The binder covers a surface of beta strands on a DUF3558 domain-containing protein from Labedaea rhizosphaerae, along with a neighboring loop and the edges of flanking helices. This surface mixes nonpolar patches with serines, arginines and aspartates.

Target sequence: MSACSFGANGSGFRVHDVPGCMLTAAEVTRQSGLSMSSAVDAGAHTALPDGERLCVYSGPGRERVSVQVMLTDHDGAFAEQRKQLSTASDVSSVEVGDEAARGVTIRDFGSRITIVARVGAGYLRVDVDAPYALGTSAPVRAEHLANACVEAMTA

The starting design is a 64-residue minibinder: DIEELNALVGEHVWRLLDKVKSKKVAKEIEKLYKEFRKNAKNAAKWFKAYIKFLKKVQKVLKKD

Predicted structure:
Amino acid sequence: MSACSFGANGSGFRVHDVPGCMLTAAEVTRQSGLSMSSAVDAGAHTALPDGERLCVYSGPGRERVSVQVMLTDHDGAFAEQRKQLSTASDVSSVEVGDEAARGVTIRDFGSRITIVARVGAGYLRVDVDAPYALGTSAPVRAEHLANACVEAMTA
Amino acid sequence: DIEELNALVGEHVWRLLDKVKSKKVAKEIEKLYKEFRKNAKNAAKWFKAYIKFLKKVQKVLKKD
């Protein structure tokens, strides 16, 4: 029995290996509209599960972007994260990868727009956060960023 | 770099809070993180001032 079929799931996306930070801080700035000057590869600082990549972007303000990739979603992370998003506000389906949802989480220290997407056999999560309520263009900009990430992980 | 590590801590806190089920526990973690952010900001200011001081001393020593 071949395990190869697990990655296809009827998708036109083929995920390949990527560095911890697929995008530069400049590209994230362009896509998100938030000024980023630094990209930190979490894998360089802590052990991540095999096939997981996580990059956190920051700049002179307190806004941040994080990009998480799983090259193969062995543990159902997309399904779990999609389920967790059902408790967020402004939850909607968005056109990113094969299937994706976007939601907003409010905490005492800030707000976060989260996009979780199934991409081929893999998974993508993009978070955009600030110490304030993000403006009305931020959800669309987060989608643009997420689509740039899909292109980077499938090119 | 302290600012890069602070960004990583922030991401871990967001992810932790996504998994916490108790509203009371979540509120306590939020409070602790806000205190951490304040202390980390003060530490970063201190390090910046220290580096600036060292650069000025180096400049003065070149006159000697």

Every structure and binding effect described here is a computational prediction, and none is a laboratory measurement. Each step changes the current lead, initially the starting design, and is compared with it.

Glu4, in the binder's first helix, rests against the target's Val40. Does E4Y leave the target bound more firmly? No, predicted binding is about the same, and the substitution is dropped. Tyrosine reaches the target's Val40, His45 and Val56, but the binder's Leu8 loses contact with Val40, Ala42 and His45, so one contact seems to be traded for another.

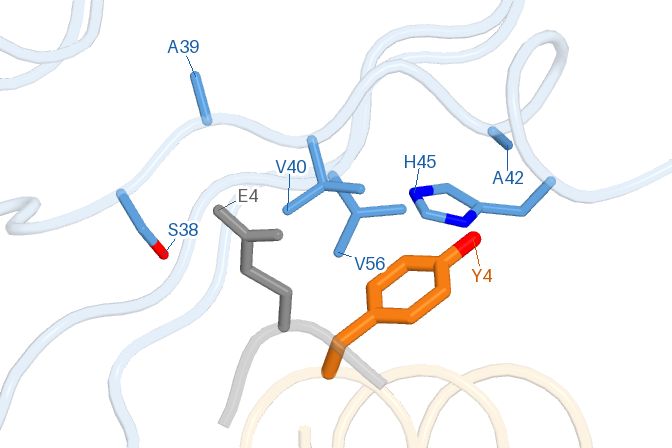
E4Y near the target's Val40, His45 and Val56, with the old side chain gray, the new one orange and target residues blue. Dashes in these pictures mark polar contacts in a single prediction; the text counts only contacts that most of the models share.

The binder's Arg15 hydrogen-bonds to the target's Gln68, pairs with Asp127 and lies near Arg112 and Arg125, while its Lys34, in the second helix, touches the target's Asp108 and Phe109. Can R15H and K34G be made together without losing binding? No, predicted binding drops sharply, and no reliable pose emerges. Histidine may be too short to replace arginine, and glycine may loosen the helix, but their effects cannot be separated.

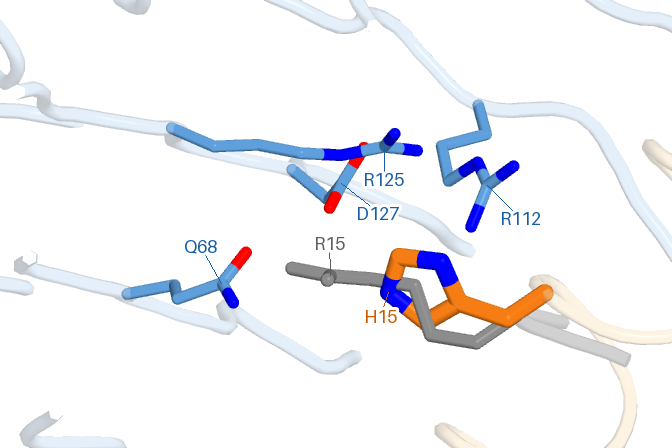
R15H beside the target's Gln68, Arg112, Arg125 and Asp127.

The binder's Glu30 lies along the target's Arg107, Asp108 and Phe109, forming a salt bridge with Arg107 and a hydrogen bond to the Asp108 backbone. What is E30F likely to do to binding? Diminish it greatly, with the binder's placement becoming uncertain. A phenyl ring can make neither polar bond, which probably explains the loss.

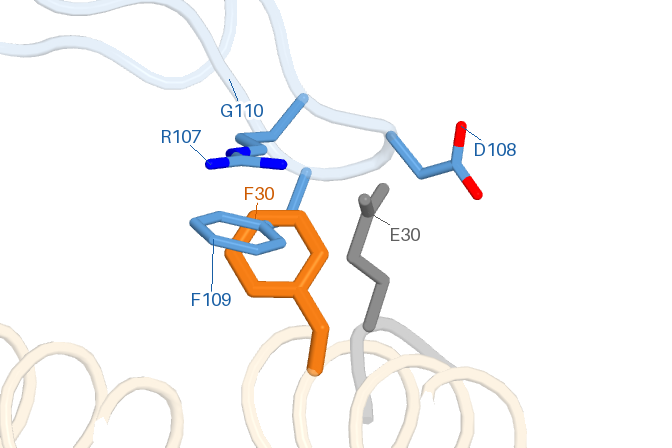
E30F, laid onto the earlier design's pose, beside the target's Arg107, Asp108 and Phe109.

Glu3, in the binder's first helix, has no lasting contact with the target. What is the binding consequence of E3Q? Greatly enhanced predicted binding, and this variant becomes the current lead. Glutamine hydrogen-bonds to the target's Ser58, although the binder's Ala7 loses contact with Arg64. A neutral amide, able to both donate and accept hydrogen bonds, plausibly suits this serine-rich edge better than a charge does.

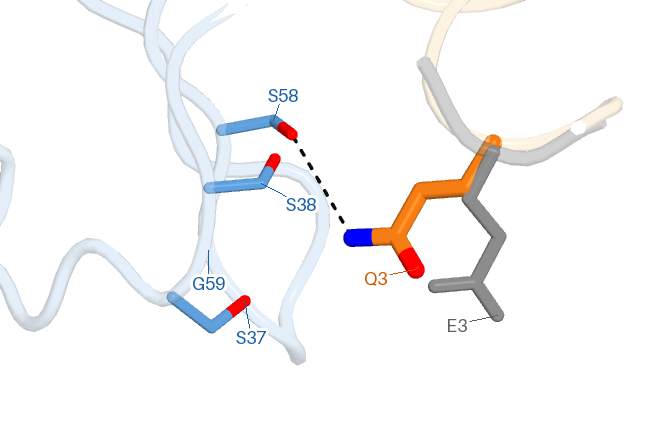
E3Q near the target's Ser37, Ser38 and Ser58.

The binder's Leu8 nestles against the target's Val40, Ala42 and His45. Does L8N weaken the hold? Yes, the predicted hold is much reduced, with no dependable arrangement of the pair. Smaller, polar asparagine is probably a poor cover for this largely nonpolar patch.

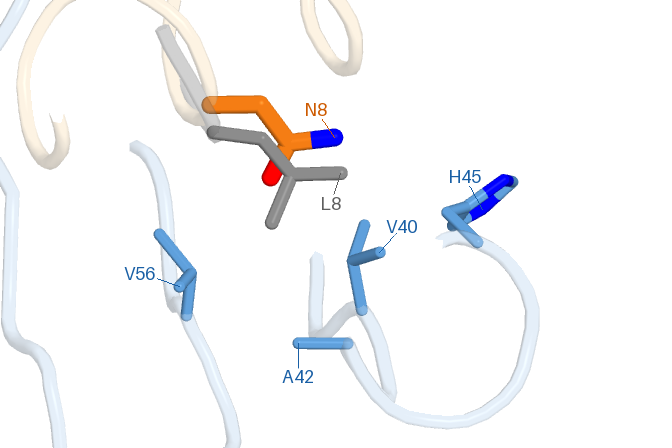
L8N facing the target's Val40, Ala42, His45 and Val56.

The binder's Trp14 fits among the target's Thr105, Arg107, the stretch from Phe109 to Arg112, and Asp129, to which it hydrogen-bonds. The binder's Lys19 only grazes the target's Gln84. Do W14Y and K19R together bind more firmly than the current lead? No, far less firmly in the prediction, which cannot place the binder reliably. Tryptophan's broad contacts make it the likelier cause, though this step cannot establish that.

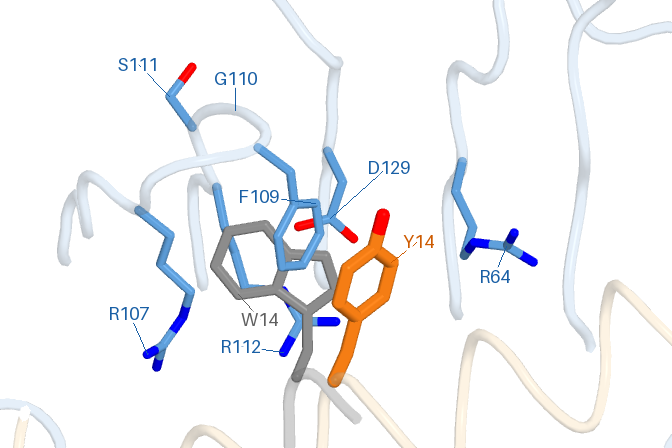
W14Y among the target's Arg107, Phe109, Arg112 and Asp129.

The binder's Gln3 hydrogen-bonds to the target's Ser58. Can Q3Y be made without losing binding? No, binding is expected to fall steeply. Like the original glutamate, tyrosine finds no stable contact, suggesting that the amide's particular fit is what counts.

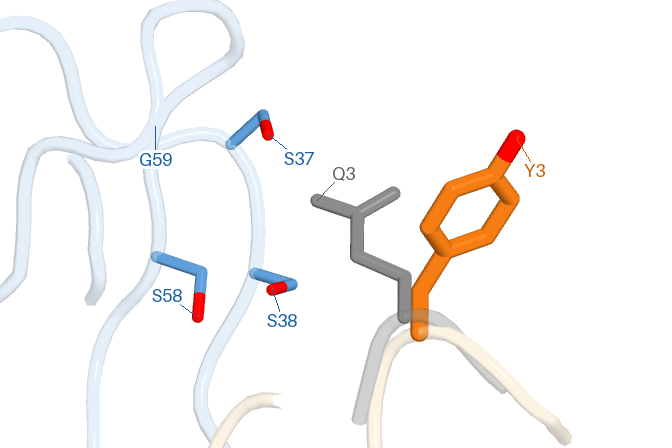
Q3Y near the target's Ser37, Ser38 and Ser58.

In the current lead, the binder's Lys34 leans on the target's Phe109. What is K34R likely to do to binding? Likely very little, and lysine stays. Arginine forms a salt bridge with the target's Asp108 but leaves Phe109, so the gain and loss may cancel.

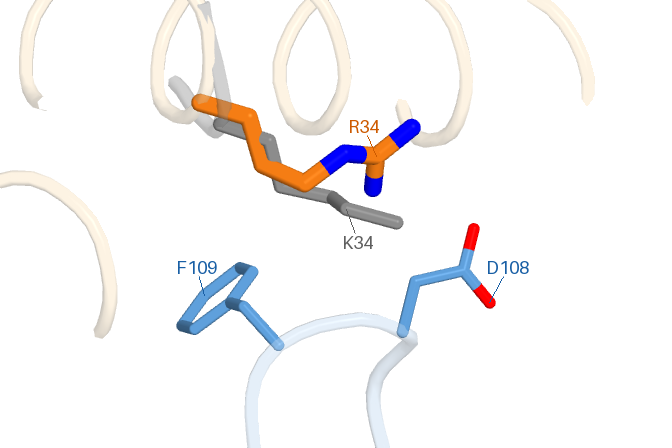
K34R beside the target's Asp108 and Phe109.

The binder's Trp14 sits between the target's loop and strands, hydrogen-bonded to Asp129. What is the consequence of W14Y alone? Greatly reduced predicted binding, without a trustworthy pose. This substitution therefore does the damage even without K19R. Tyrosine is aromatic too, but probably cannot reproduce the larger indole's packing and hydrogen-bond geometry.

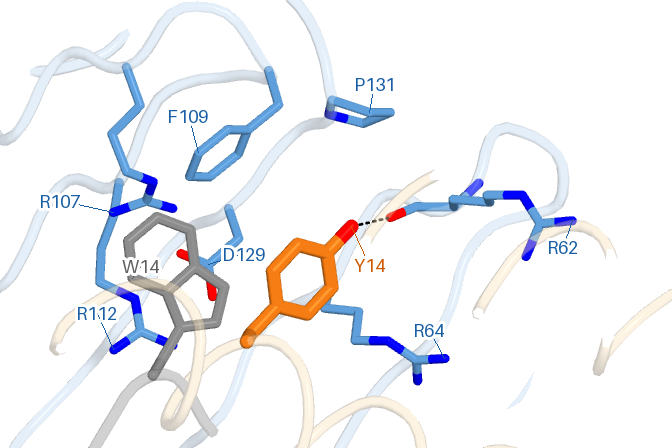
W14Y near the target's Arg107, Phe109, Arg112 and Asp129.

Asp18, in the binder's first helix, forms salt bridges with the target's Arg107 and Arg125. Does D18T weaken the hold? Yes, the predicted hold is far weaker. Threonine merely brushes those arginines and Gln84. The binder's Arg15 also stops packing against Arg125, and its Arg37 comes near the target's similarly charged Arg64. Losing a negative charge beside the target's arginines is the likely cause.

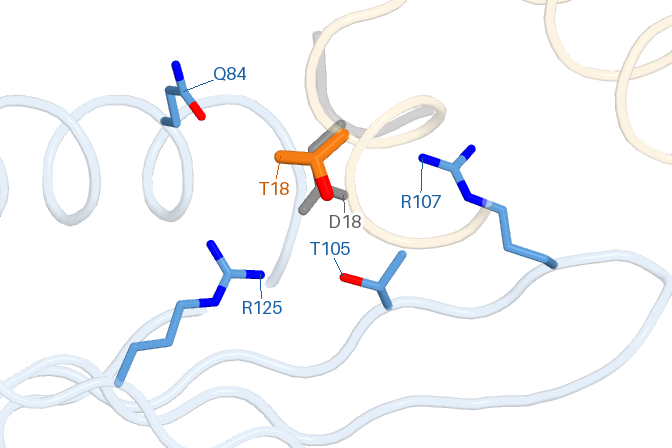
D18T near the target's Gln84, Arg107 and Arg125.

The binder's Leu8 covers the target's Val40, Ala42 and His45, while its Glu11 touches Val56, hydrogen-bonds to Ser66 and pairs with Arg112. Do L8E and E11D together leave the target bound more firmly? No, much less firmly by prediction, and the pose is uncertain. A charge on the nonpolar patch could be responsible, as could an aspartate too short to reach its partners.

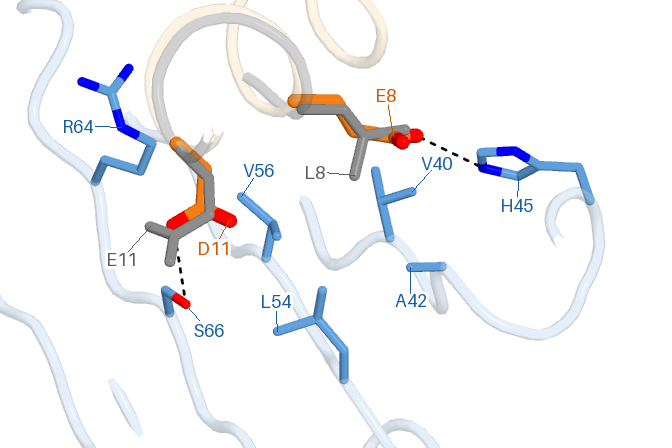
L8E and E11D near the target's Val40, Ala42, His45, Val56 and Ser66.

The binder's Asp18 bridges the target's Arg107 and Arg125. Can D18E be made without losing binding? Yes, predicted binding improves, and the substitution joins E3Q in the current lead. Glutamate keeps the Arg125 salt bridge and gives up the one to Arg107, while its backbone hydrogen-bonds to the target's Gln84. Keeping the charge on a longer side chain may let the helix settle more comfortably.

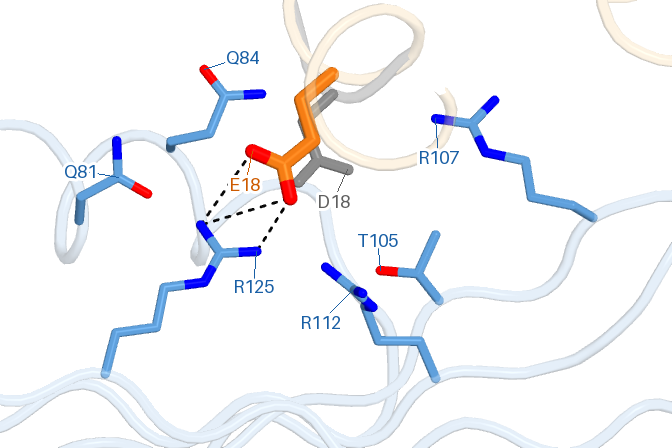
D18E near the target's Gln84, Arg107 and Arg125.

His12, in the binder's first helix, makes no persistent contact with the target. What is H12Q likely to do to binding? Likely next to nothing, and histidine stays. Glutamine finds no partner either, as expected for a position outside the interface.

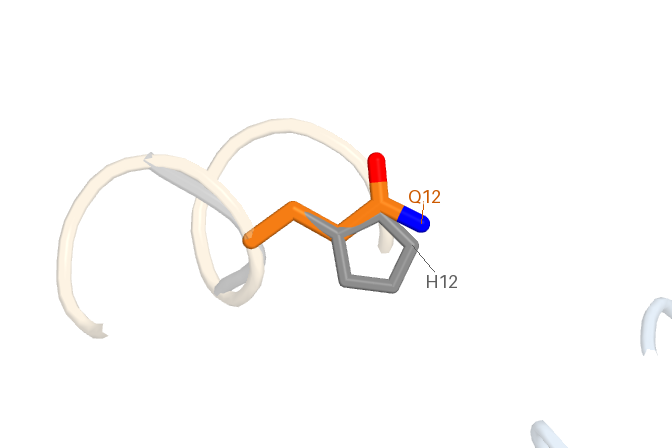
H12Q, with no target residue close enough to be drawn.

The binder's Glu30 pairs with the target's Arg107 and hydrogen-bonds to the backbone of Asp108, despite that residue's like charge. What is the consequence of E30M? Greatly reduced predicted binding, with no well-defined complex. Flexible methionine fares as poorly as rigid phenylalanine, which points to the missing carboxylate more than to shape.

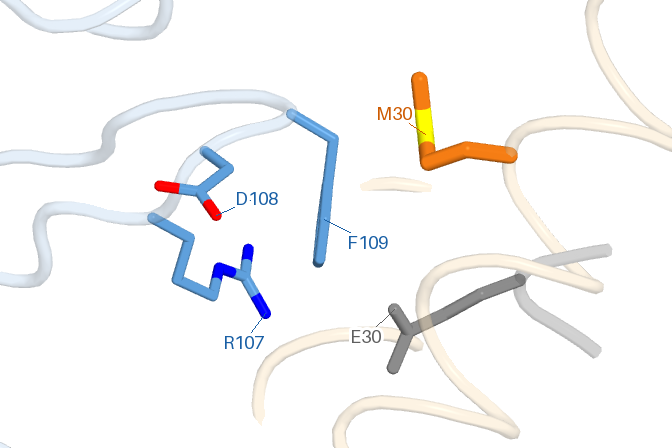
E30M beside the target's Arg107, Asp108 and Phe109.

In the binder's second helix, Lys34 touches the target's Phe109, and Arg37 lies against the target's Arg62, positive against positive. Do K34M and R37Q together weaken the hold? No, the predicted hold becomes firmer, and both enter the current lead. Methionine contacts Asp108 and Phe109, glutamine stays against Arg62 without the charge conflict, and the binder's Gln3 gains a hydrogen bond to the target's Ser37. Better packing and less repulsion are both plausible, but neither substitution can be credited alone.

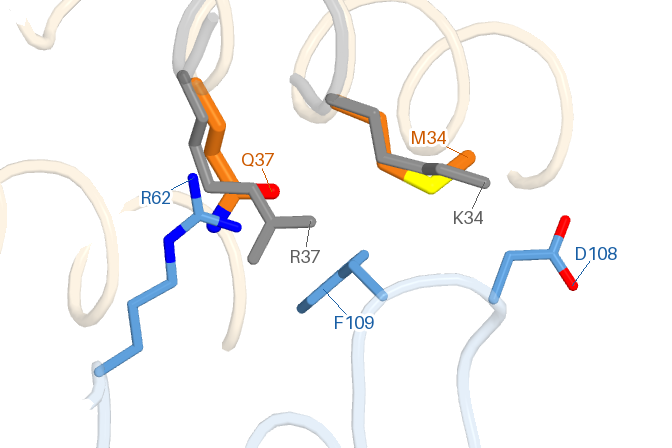
K34M and R37Q near the target's Arg62, Asp108 and Phe109.

The binder's Lys19 makes only glancing contact with the target's Gln84. Does K19Y leave the target bound more firmly? No, about as firmly in the prediction, so lysine stays. Tyrosine hydrogen-bonds to the target's Gln81, but an exposed bond at the rim may be worth little more than one to water.

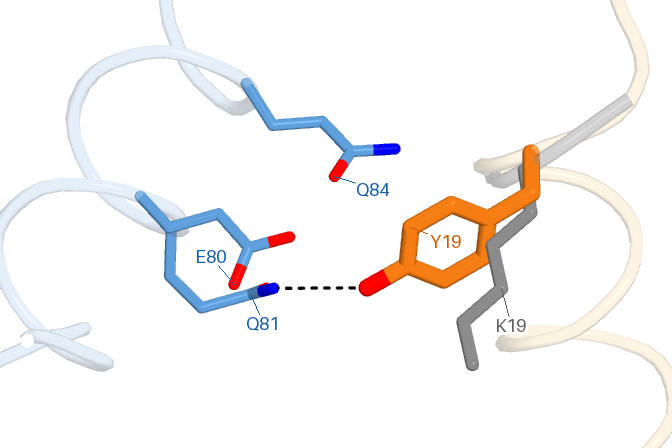
K19Y near the target's Glu80, Gln81 and Gln84.

The best design overall carries E3Q, D18E, K34M and R37Q. It is predicted to bind far better than the starting design, with a confidently modelled interface.

Its sequence is: DIQELNALVGEHVWRLLEKVKSKKVAKEIEKLYMEFQKNAKNAAKWFKAYIKFLKKVQKVLKKD

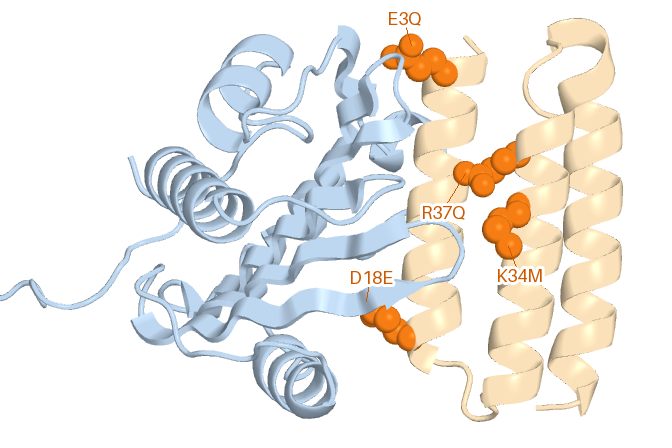
The whole final complex, with the target pale blue, the binder pale orange and side chains that differ from the start as orange spheres.

The predictions favor a binder that covers this target's nonpolar spots and meets its arginines with acids. On the first helix, that means leucine at position 8 over the target's Val40, Ala42, His45 and Val56, and tryptophan at 14 beside the Phe109 loop. Position 3 favors glutamine for the target's Ser37 and Ser58, and position 18 an acid, preferably glutamate, for Arg125. The binder's Glu11 and Arg15 make polar contacts with the target's strands and seem worth keeping, though neither is changed on its own.

On the second helix, the predictions favor glutamate at 30 for the target's Arg107 and the Asp108 backbone, and, as a pair, methionine at 34 against Phe109 with neutral glutamine at 37 beside Arg62. Binder positions 4, 12 and 19 tolerate the substitutions tried without predicted gain. The changes to avoid are a polar residue at 8, tyrosine at 3 or 14, and loss of the negative charge at 18 or 30.